# Swapping residues on a nanobody against 7-methyl-GTP pyrophosphatase

The target was 7-methyl-GTP pyrophosphatase from Pseudomonas aeruginosa.

Target sequence: MPDLILASSSPYRRELLTRLRLPFESASPDIDESHRAGESAEELVRRLSASKAEALAGRYPQHLVIGSDQVAVLDGNILGKPHTPERAIQQLRDASGKSVTFLTGLALLNSASRRIQVACVPFTVHFRHLDESRIRRYVEAERPLDCAGSFKAEGLGVSLFRSTEGEDATSLVGLPLIRLVDMLLEEGVEIP

Starting nanobody, numbered sequentially along the chain: QVQLVESGGGLVQAGDSLRLSCAASGRTFSSYIMGWFRQALGKEREFVAVIAFSGGVSYYTDSVKGRFTISRDNAKNTVYLQMNSLKPEDTAVYYCARIAKNLVVGPGDPLEVDYWGQGTQVTVSS

Predicted structure:
């Protein structure tokens, strides 16, 4: 099995990858992650996921390199981090009774063969109708100020959802493990 | 919506170099894998080279390895093919291609193309 590289500095992605019980190393790809004019959210996460893996191909020439990137979308708009309680409250007002879709790009590059696999995995959160007091209590309790969309699905944020929709809940956290297993099997990696 | 326009073809002698360019119009192509194909008279269109999203990975058909280099300038939405040490066997119409959103792209894997250019003729005389 070629050595496995996670092209990410995210502690959440690193923790998720440990669930596959394969040895791996993490490295930061250091790429320009800015959105480009006219680029769809799917195009963005596919490009950034692949570019993160490609950035490490020279440094890791006999490896399987994993890249990933994620955005949250509401009403066709990419959501940013709120940074303040007031903006977090506003983001949750906007999401009330609506659906937020997380698009998570995933790339697996075999740097020796130069074969690359790229996917975009959607996962949708359907919000309850949220009144003002509930939104304020949530923001005060969890303080989700560094979270795009102003909630943490793995924490108290589940209390805001009516339901969720998607094939792979790990994609919501940041790394679509089911699709990653598909990609690793395609490269001949035995899991389990 | 997407148009791919090749340029830089021409008549040259064996051993010469040419640089092909492919400009994309309509939308940025930085979100796509790009390639070059060629078709000689009486033959099937064949793969020449592929370049991934950022240009960190590329691969080539065996007959051009070491002589051809694919590159891209995403700021200009342009893909290049530098062709050195040209041989008469390289004579063909060269096509720029945008690779469809495939799950897998690599040497020996089928390539699905969603947009072709019109082509530029390269003729190499002995």
């Amino acid at each position: 099995m070629p050595d496995l590289i996670l092209a990410s500095s995210s502690p959440y992605r690193r923790e998720l990858l440990t669930r596959l019980r394969l040895p791996f190393e993490s490295a930061s790809p250091d790429i320009d992650e800015s959105h480009r004019a006219g680029e769809s959210a799917e195009e963005l996460v596919r490009r950034l996921s692949a570019s993160k893996a490609e950035a490490l191909a020279g440094r890791y020439p006999q490896h399987l390199v994993i890249g990933s990137d994620q955005v949250a979308v509401l009403d066709g708009n990419i959501l940013g981090k709120p940074h303040t309680p007031e903006r977090a409250i506003q983001q949750l007002r906007d999401a009330s009774g609506k659906s937020v879709t997380f698009l998570t790009g995933l790339a697996l590059l075999n740097s020796a063969s130069r074969r690359i696999q790229v996917a975009c995995v959607p996962f949708t959160v359907h919000f309850r109708h949220l009144d003002e007091s509930r939104i304020r209590r949530y923001v005060e309790a969890e303080r989700p100020l560094d979270c795009a969309g102003s909630f943490k699905a793995e924490g108290l944020g589940v209390s805001l959802f009516r339901s969720t929709e998607g094939e792979d809940a790990t994609s919501l956290v940041g790394l679509p493990l089911i699709r990653l297993v598909d990609m690793l099997l395609e490269e001949g990696v035995e899991i389990p | 919506q997407v148009q791919l326009v090749e340029s830089g073809g021409g008549l040259v002698q064996a051993g010469d170099s040419l640089r092909l360019s492919c400009a994309a119009s309509g939308r940025t192509f930085s979100s796509y894998i790009m390639g070059w194909f060629r078709q000689a008279l009486g033959k099937e269109r064949e793969f020449v080279a592929v370049i991934a999203f950022s240009g960190g990975v590329s691969y080539y058909t065996d007959s051009v390895k070491g002589r051809f280099t694919i590159s891209r300038d995403n700021a200009k939405n342009t893909v290049y093919l530098q062709m050195n040490s040209l041989k008469p066997e390289d004579t063909a119409v060269y096509y720029c291609a945008r690779i469809a959103k495939n799950l897998v792209v690599g040497p020996g894997d089928p390539l699905e193309v969603d947009y072709w250019g019109q082509g530029t003729q390269v003729t190499v005389s002995s």

Nothing here was measured: all structures and effects on binding are computational predictions.

## 1. S30D and S54K

Predicted affinity decreased sharply with S30D and S54K. The nanobody's S30 had hydrogen-bonded to target R36, while its S54 held target E54 through both backbone and side chain. The new charges looked complementary, yet the variant had no reliable pose. Lysine may have been a poor substitute for serine's short-range hydrogen bond.

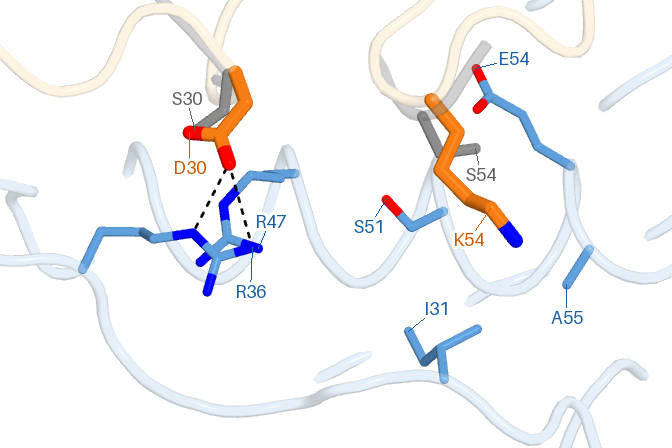
S54K and S30D near target R36, R47 and E54, with old side chains gray, new ones orange and target residues blue. In every panel, a dashed line is a polar contact in that particular model; a bond that most other predictions lack is treated as absent in the text.

## 2. K101W and L103W

Two CDR3 swaps, K101W and L103W, brought a large decrease in predicted affinity. K101 had formed a salt bridge with target E42 and rested against R46, while L103 paired backbones with target V118. Tryptophan cannot make that salt bridge, and two large rings may have crowded the loop. No convincing complex emerged.

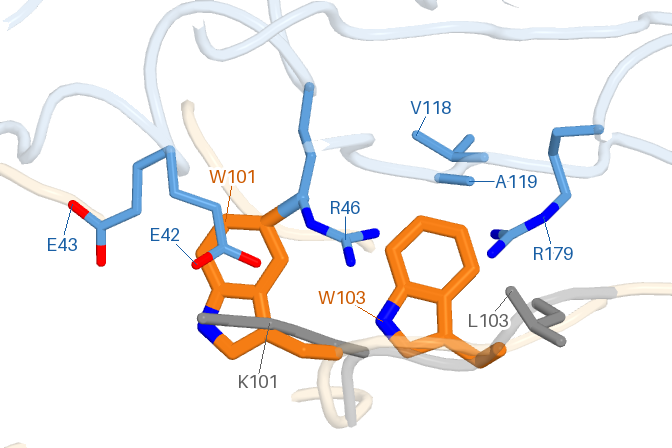
L103W and K101W beside target E42, R46 and V118.

## 3. S31D and V105E

With S31D and V105E, predicted affinity decreased steeply. S31 had hydrogen-bonded to target E39 and lain against E43 and R47, so aspartate there risked repulsion from two glutamates. V105 had paired backbones with the target's hydrophobic I116, an unpromising neighbor for a charge. The variant's placement was uncertain.

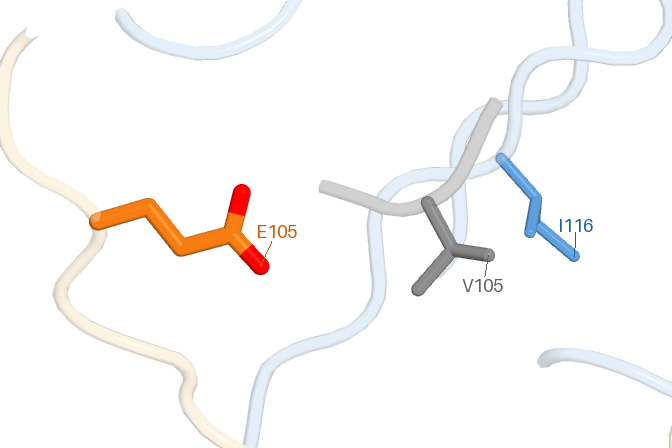
V105E near target I116, with the variant overlaid on the earlier design's pose.

## 4. F53Y, S54N and V104N

Combining F53Y, S54N and V104N decreased predicted affinity. Tyrosine 53 kept phenylalanine's contacts with target R47 and A50 but lost V118. Asparagine 54 retained only the backbone hydrogen bond to target E54, while N104 still lay against target R115 and Q117. Binder R27 and G55 also lost hydrogen bonds, so several small losses may have added up.

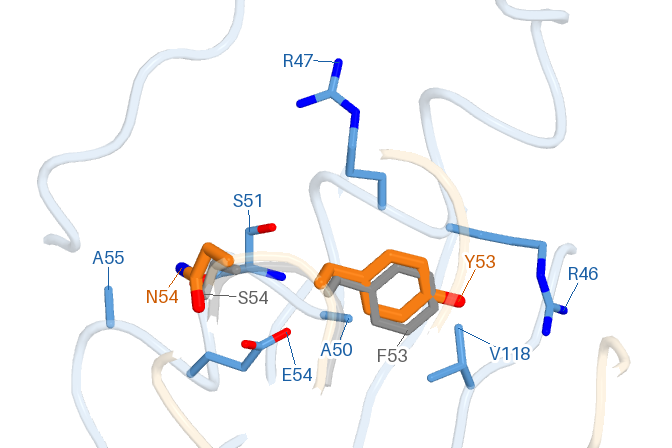
F53Y and S54N among target R47, A50, E54 and V118.

## 5. R27F, Y32V and S54G

The swaps R27F, Y32V and S54G decreased predicted affinity greatly. Binder R27 had made a salt bridge with target E43 and a hydrogen bond to G38. Y32 had also bonded to E43, and S54 to target E54. All three polar side chains were gone, which plausibly explains why no dependable pose remained.

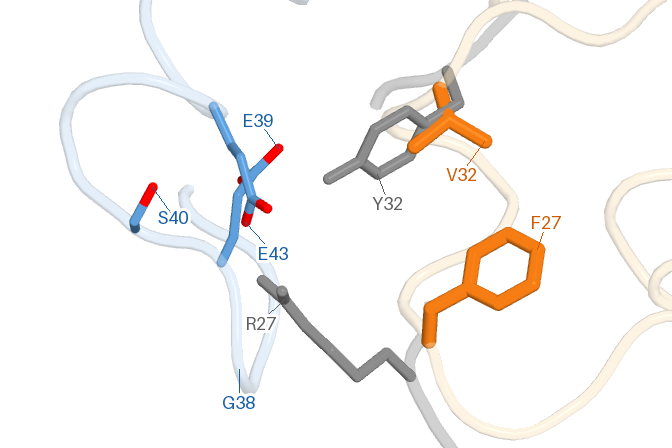
R27F and Y32V near target G38 and E43.

## 6. V57W and L103F

A large decrease in predicted affinity followed V57W and L103F. The binder's V57 had nestled against target L109 and R114, and L103 had paired backbones with target V118. Either aromatic ring may have been too bulky, though the modelled complex was too uncertain to show a clash.

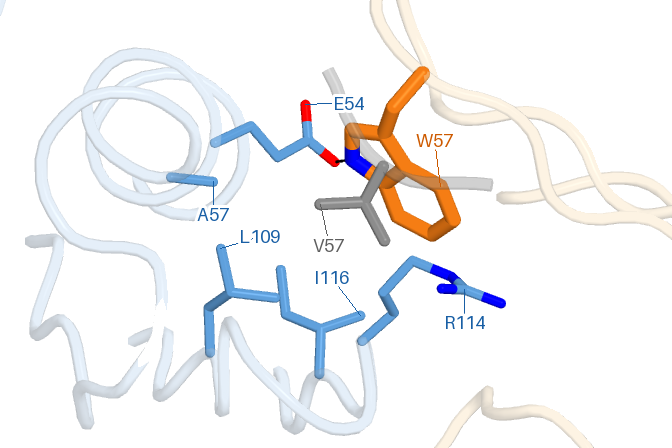
V57W beside target E54, L109 and R114.

## 7. A52M and L103T

Predicted affinity increased with A52M and L103T. Alanine 52 had touched only target E54, whereas the longer methionine also reached I116, plausibly improving hydrophobic packing. Threonine 103 lost the backbone bond to target V118 and merely grazed I116.

Nearby, binder Y59 and P107 settled against target R114, V57 traded target L109 for E54, and G56 lost its bond to E54. Neither swap could be credited alone, and both were carried forward in the best design so far.

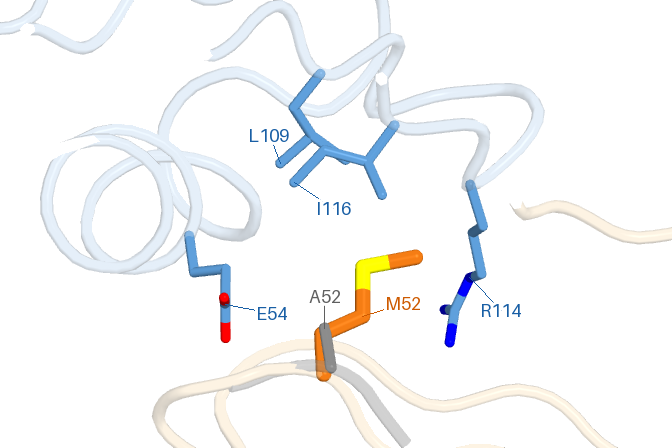
A52M among target E54, L109, R114 and I116.

## 8. Y32F, Y59G and V105I

Adding Y32F, Y59G and V105I decreased predicted affinity markedly. Phenylalanine 32 still touched target E43 but lacked the hydroxyl to bond with it. Glycine 59 gave up tyrosine's packing on target R114, and binder K101 lost its salt bridge to E42. I105 kept the backbone bond to target I116 and T103 gained one to V118, but the gains evidently did not compensate.

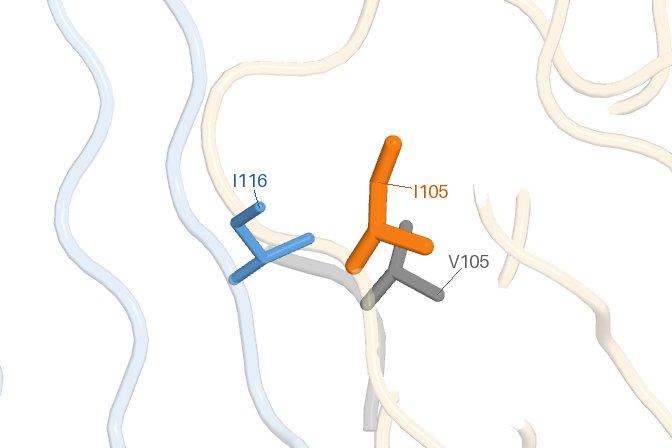
V105I next to target I116.

## 9. S31D, K101E and P107N

For S31D, K101E and P107N, predicted affinity decreased heavily. Aspartate again replaced the serine facing target E39 and E43, while glutamate reversed the charge that had paired with target E42. Proline's contact with target R114 was also at stake. Repulsion from the acidic patch was a likely cause, though no trustworthy pose was available to confirm it.

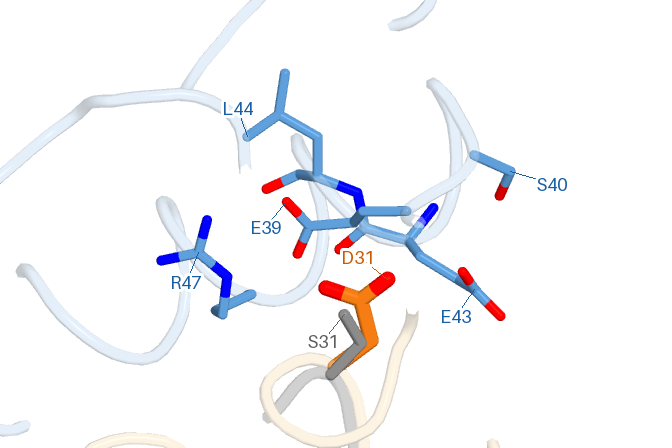
S31D near target E39, E43 and R47, superimposed on the earlier design's pose.

## 10. I33P, S54R and G55N

Together, I33P, S54R and G55N produced a steep decrease in predicted affinity, leaving the binding mode unresolved. Binder I33 and G55 had only brushed target I116 and E54, respectively, but S54 had sat against target S51 while bonding to E54. Arginine may not have fitted there, and proline may have distorted the backbone.

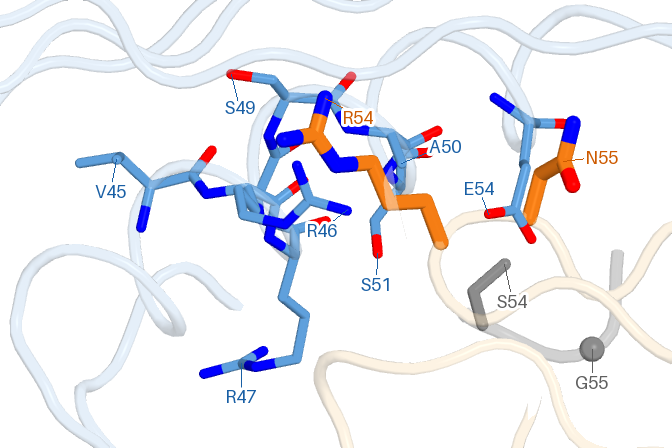
S54R and G55N near target A50, S51 and E54, placed on the earlier design's pose.

## 11. R27L and P107T

Predicted affinity decreased substantially after R27L and P107T. In the best design so far, R27 only skimmed target G38 and E43, and P107 leaned on target R114. These modest contacts did not explain the loss of a credible pose, although proline's rigidity may have helped shape CDR3.

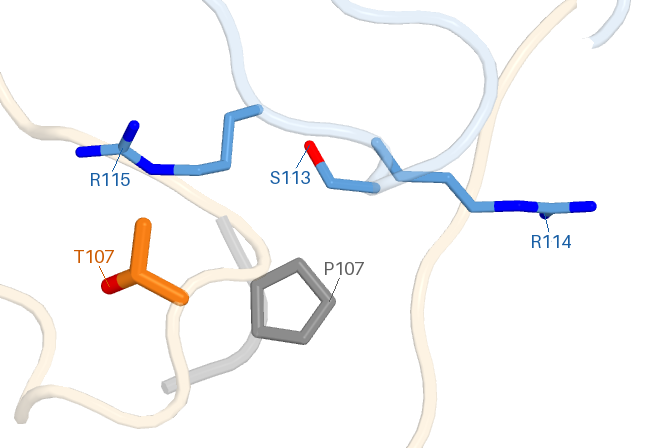
P107T beside target S113, R114 and R115, overlaid on the earlier design's pose.

## 12. G55R and V57N

G55R with V57N also decreased predicted affinity sharply. G55 had lightly touched target E54, and V57 had packed against target E54 and R114. The variant found no clear position, perhaps because asparagine gave up nonpolar packing or because the CDR2 turn needed glycine's flexibility at 55.

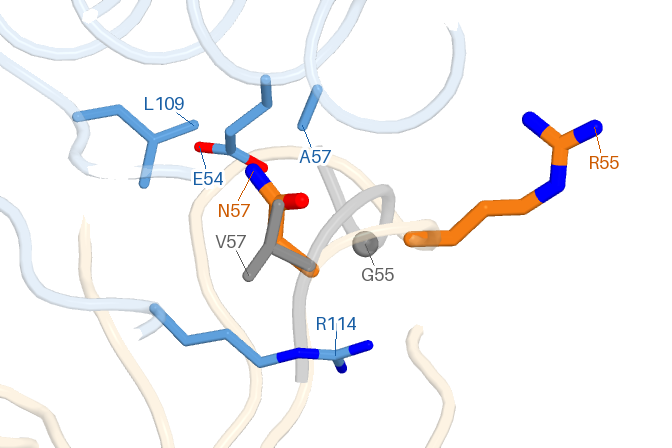
V57N and G55R near target E54, L109 and R114, set onto the earlier design's pose.

## 13. S54R, G56A and T103P

The variant carrying S54R, G56A and T103P showed a large decrease in predicted affinity and no reliable pose. G56 and T103 had made only glancing contacts, with target E54 and I116, respectively. Arginine again removed the serine hydroxyl that bonded to E54, and proline, lacking a backbone NH, may have disturbed CDR3's pairing with the target strand.

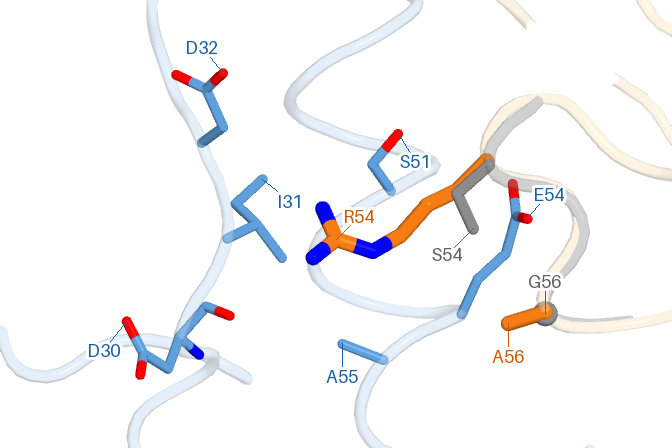
S54R and G56A near target S51, E54 and A55, superimposed on the earlier design's pose.

## 14. G56Y, V57D and Y59E

Introducing G56Y, V57D and Y59E decreased predicted affinity drastically. G56 had sat at the edge of target E54, V57 against E54 and R114, and Y59 against R114. Acids might have paired with that arginine, but they replaced two packing side chains and put negative charge near E54. The resulting complex was poorly defined.

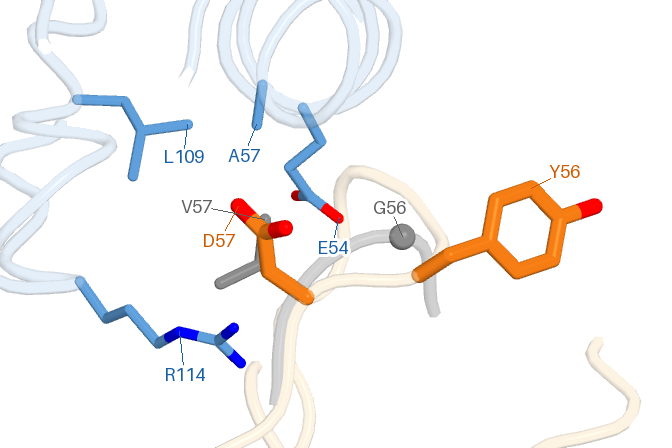
V57D and G56Y near target E54, L109 and R114, overlaid on the earlier design's pose.

## 15. F53L and Y59S

Predicted affinity decreased strongly with F53L and Y59S. F53 had spanned target R47, A50 and V118, while Y59 covered part of target R114. The smaller side chains probably could not replace those broad ring surfaces, and the variant lacked a convincing pose.

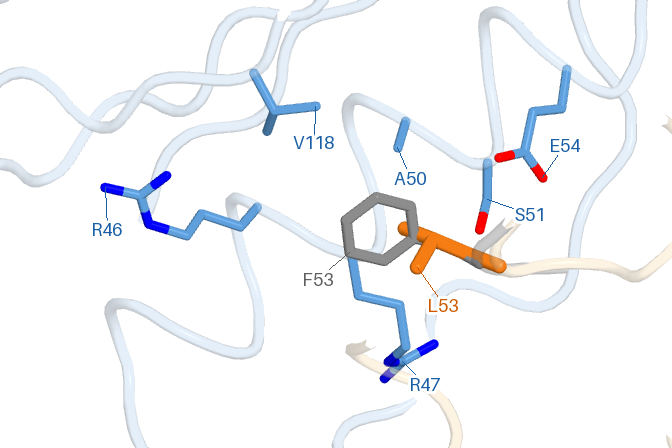
F53L among target R47, A50 and V118.

## 16. G56L, S58D and I99L

With G56L, S58D and I99L, predicted affinity increased. Leucine 56 packed against target E54, which glycine had hardly touched. Aspartate 58 kept serine's backbone hydrogen bond to target R114 and added a salt bridge, while binder V57 regained target L109. Position 99 made no consistent contact before or after. The added packing and charge pairing were plausible contributors, though neither was tested alone. All three swaps were kept.

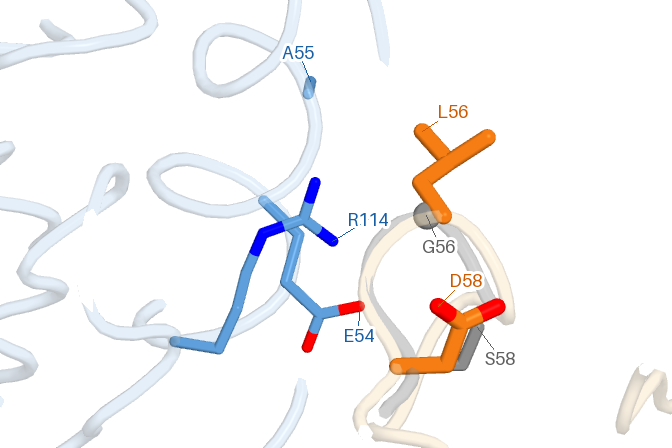
S58D and G56L beside target E54, A55 and R114.

## What this target wants from a binder

The best design overall carried A52M, G56L, S58D, I99L and L103T. Its modelled interface was confident, and its predicted affinity was far higher than the starting nanobody's.

Final sequence: QVQLVESGGGLVQAGDSLRLSCAASGRTFSSYIMGWFRQALGKEREFVAVIMFSGLVDYYTDSVKGRFTISRDNAKNTVYLQMNSLKPEDTAVYYCARLAKNTVVGPGDPLEVDYWGQGTQVTVSS

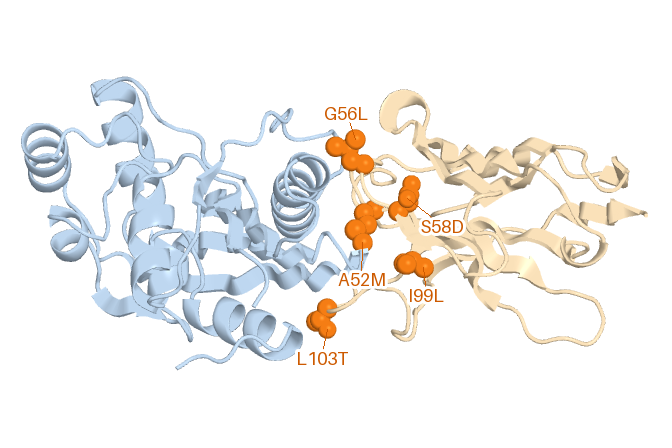
The final complex, with the target pale blue, the binder pale orange and side chains that differ from the start as orange spheres.

At the target's acidic patch, the predictions favor hydrogen-bond donors and positive charge: binder S31 for E39, Y32 for E43 and K101 for E42. Beside them, binder S30 bonded to target R36.

In CDR2, they favor an aromatic F53 against target R47 and A50 and a small S54 bonding to target E54. Nonpolar M52, L56 and V57 together covered target E54, L109 and I116. Target R114 took an acid at binder position 58, with V57 and Y59 packed alongside.

In CDR3, they favor backbone pairing with the target strand, through T103 to V118 and V105 to I116, both present in the final model. Binder V104 lay against target R115 and Q117, and D109 formed a salt bridge with R115.

The predictions argue against replacing S54, placing acids at binder positions 31 or 101, shrinking F53 or Y59, making V57 polar or bulky, and putting aromatics or proline at 103. Because every variant combined swaps, these are patterns rather than isolated effects.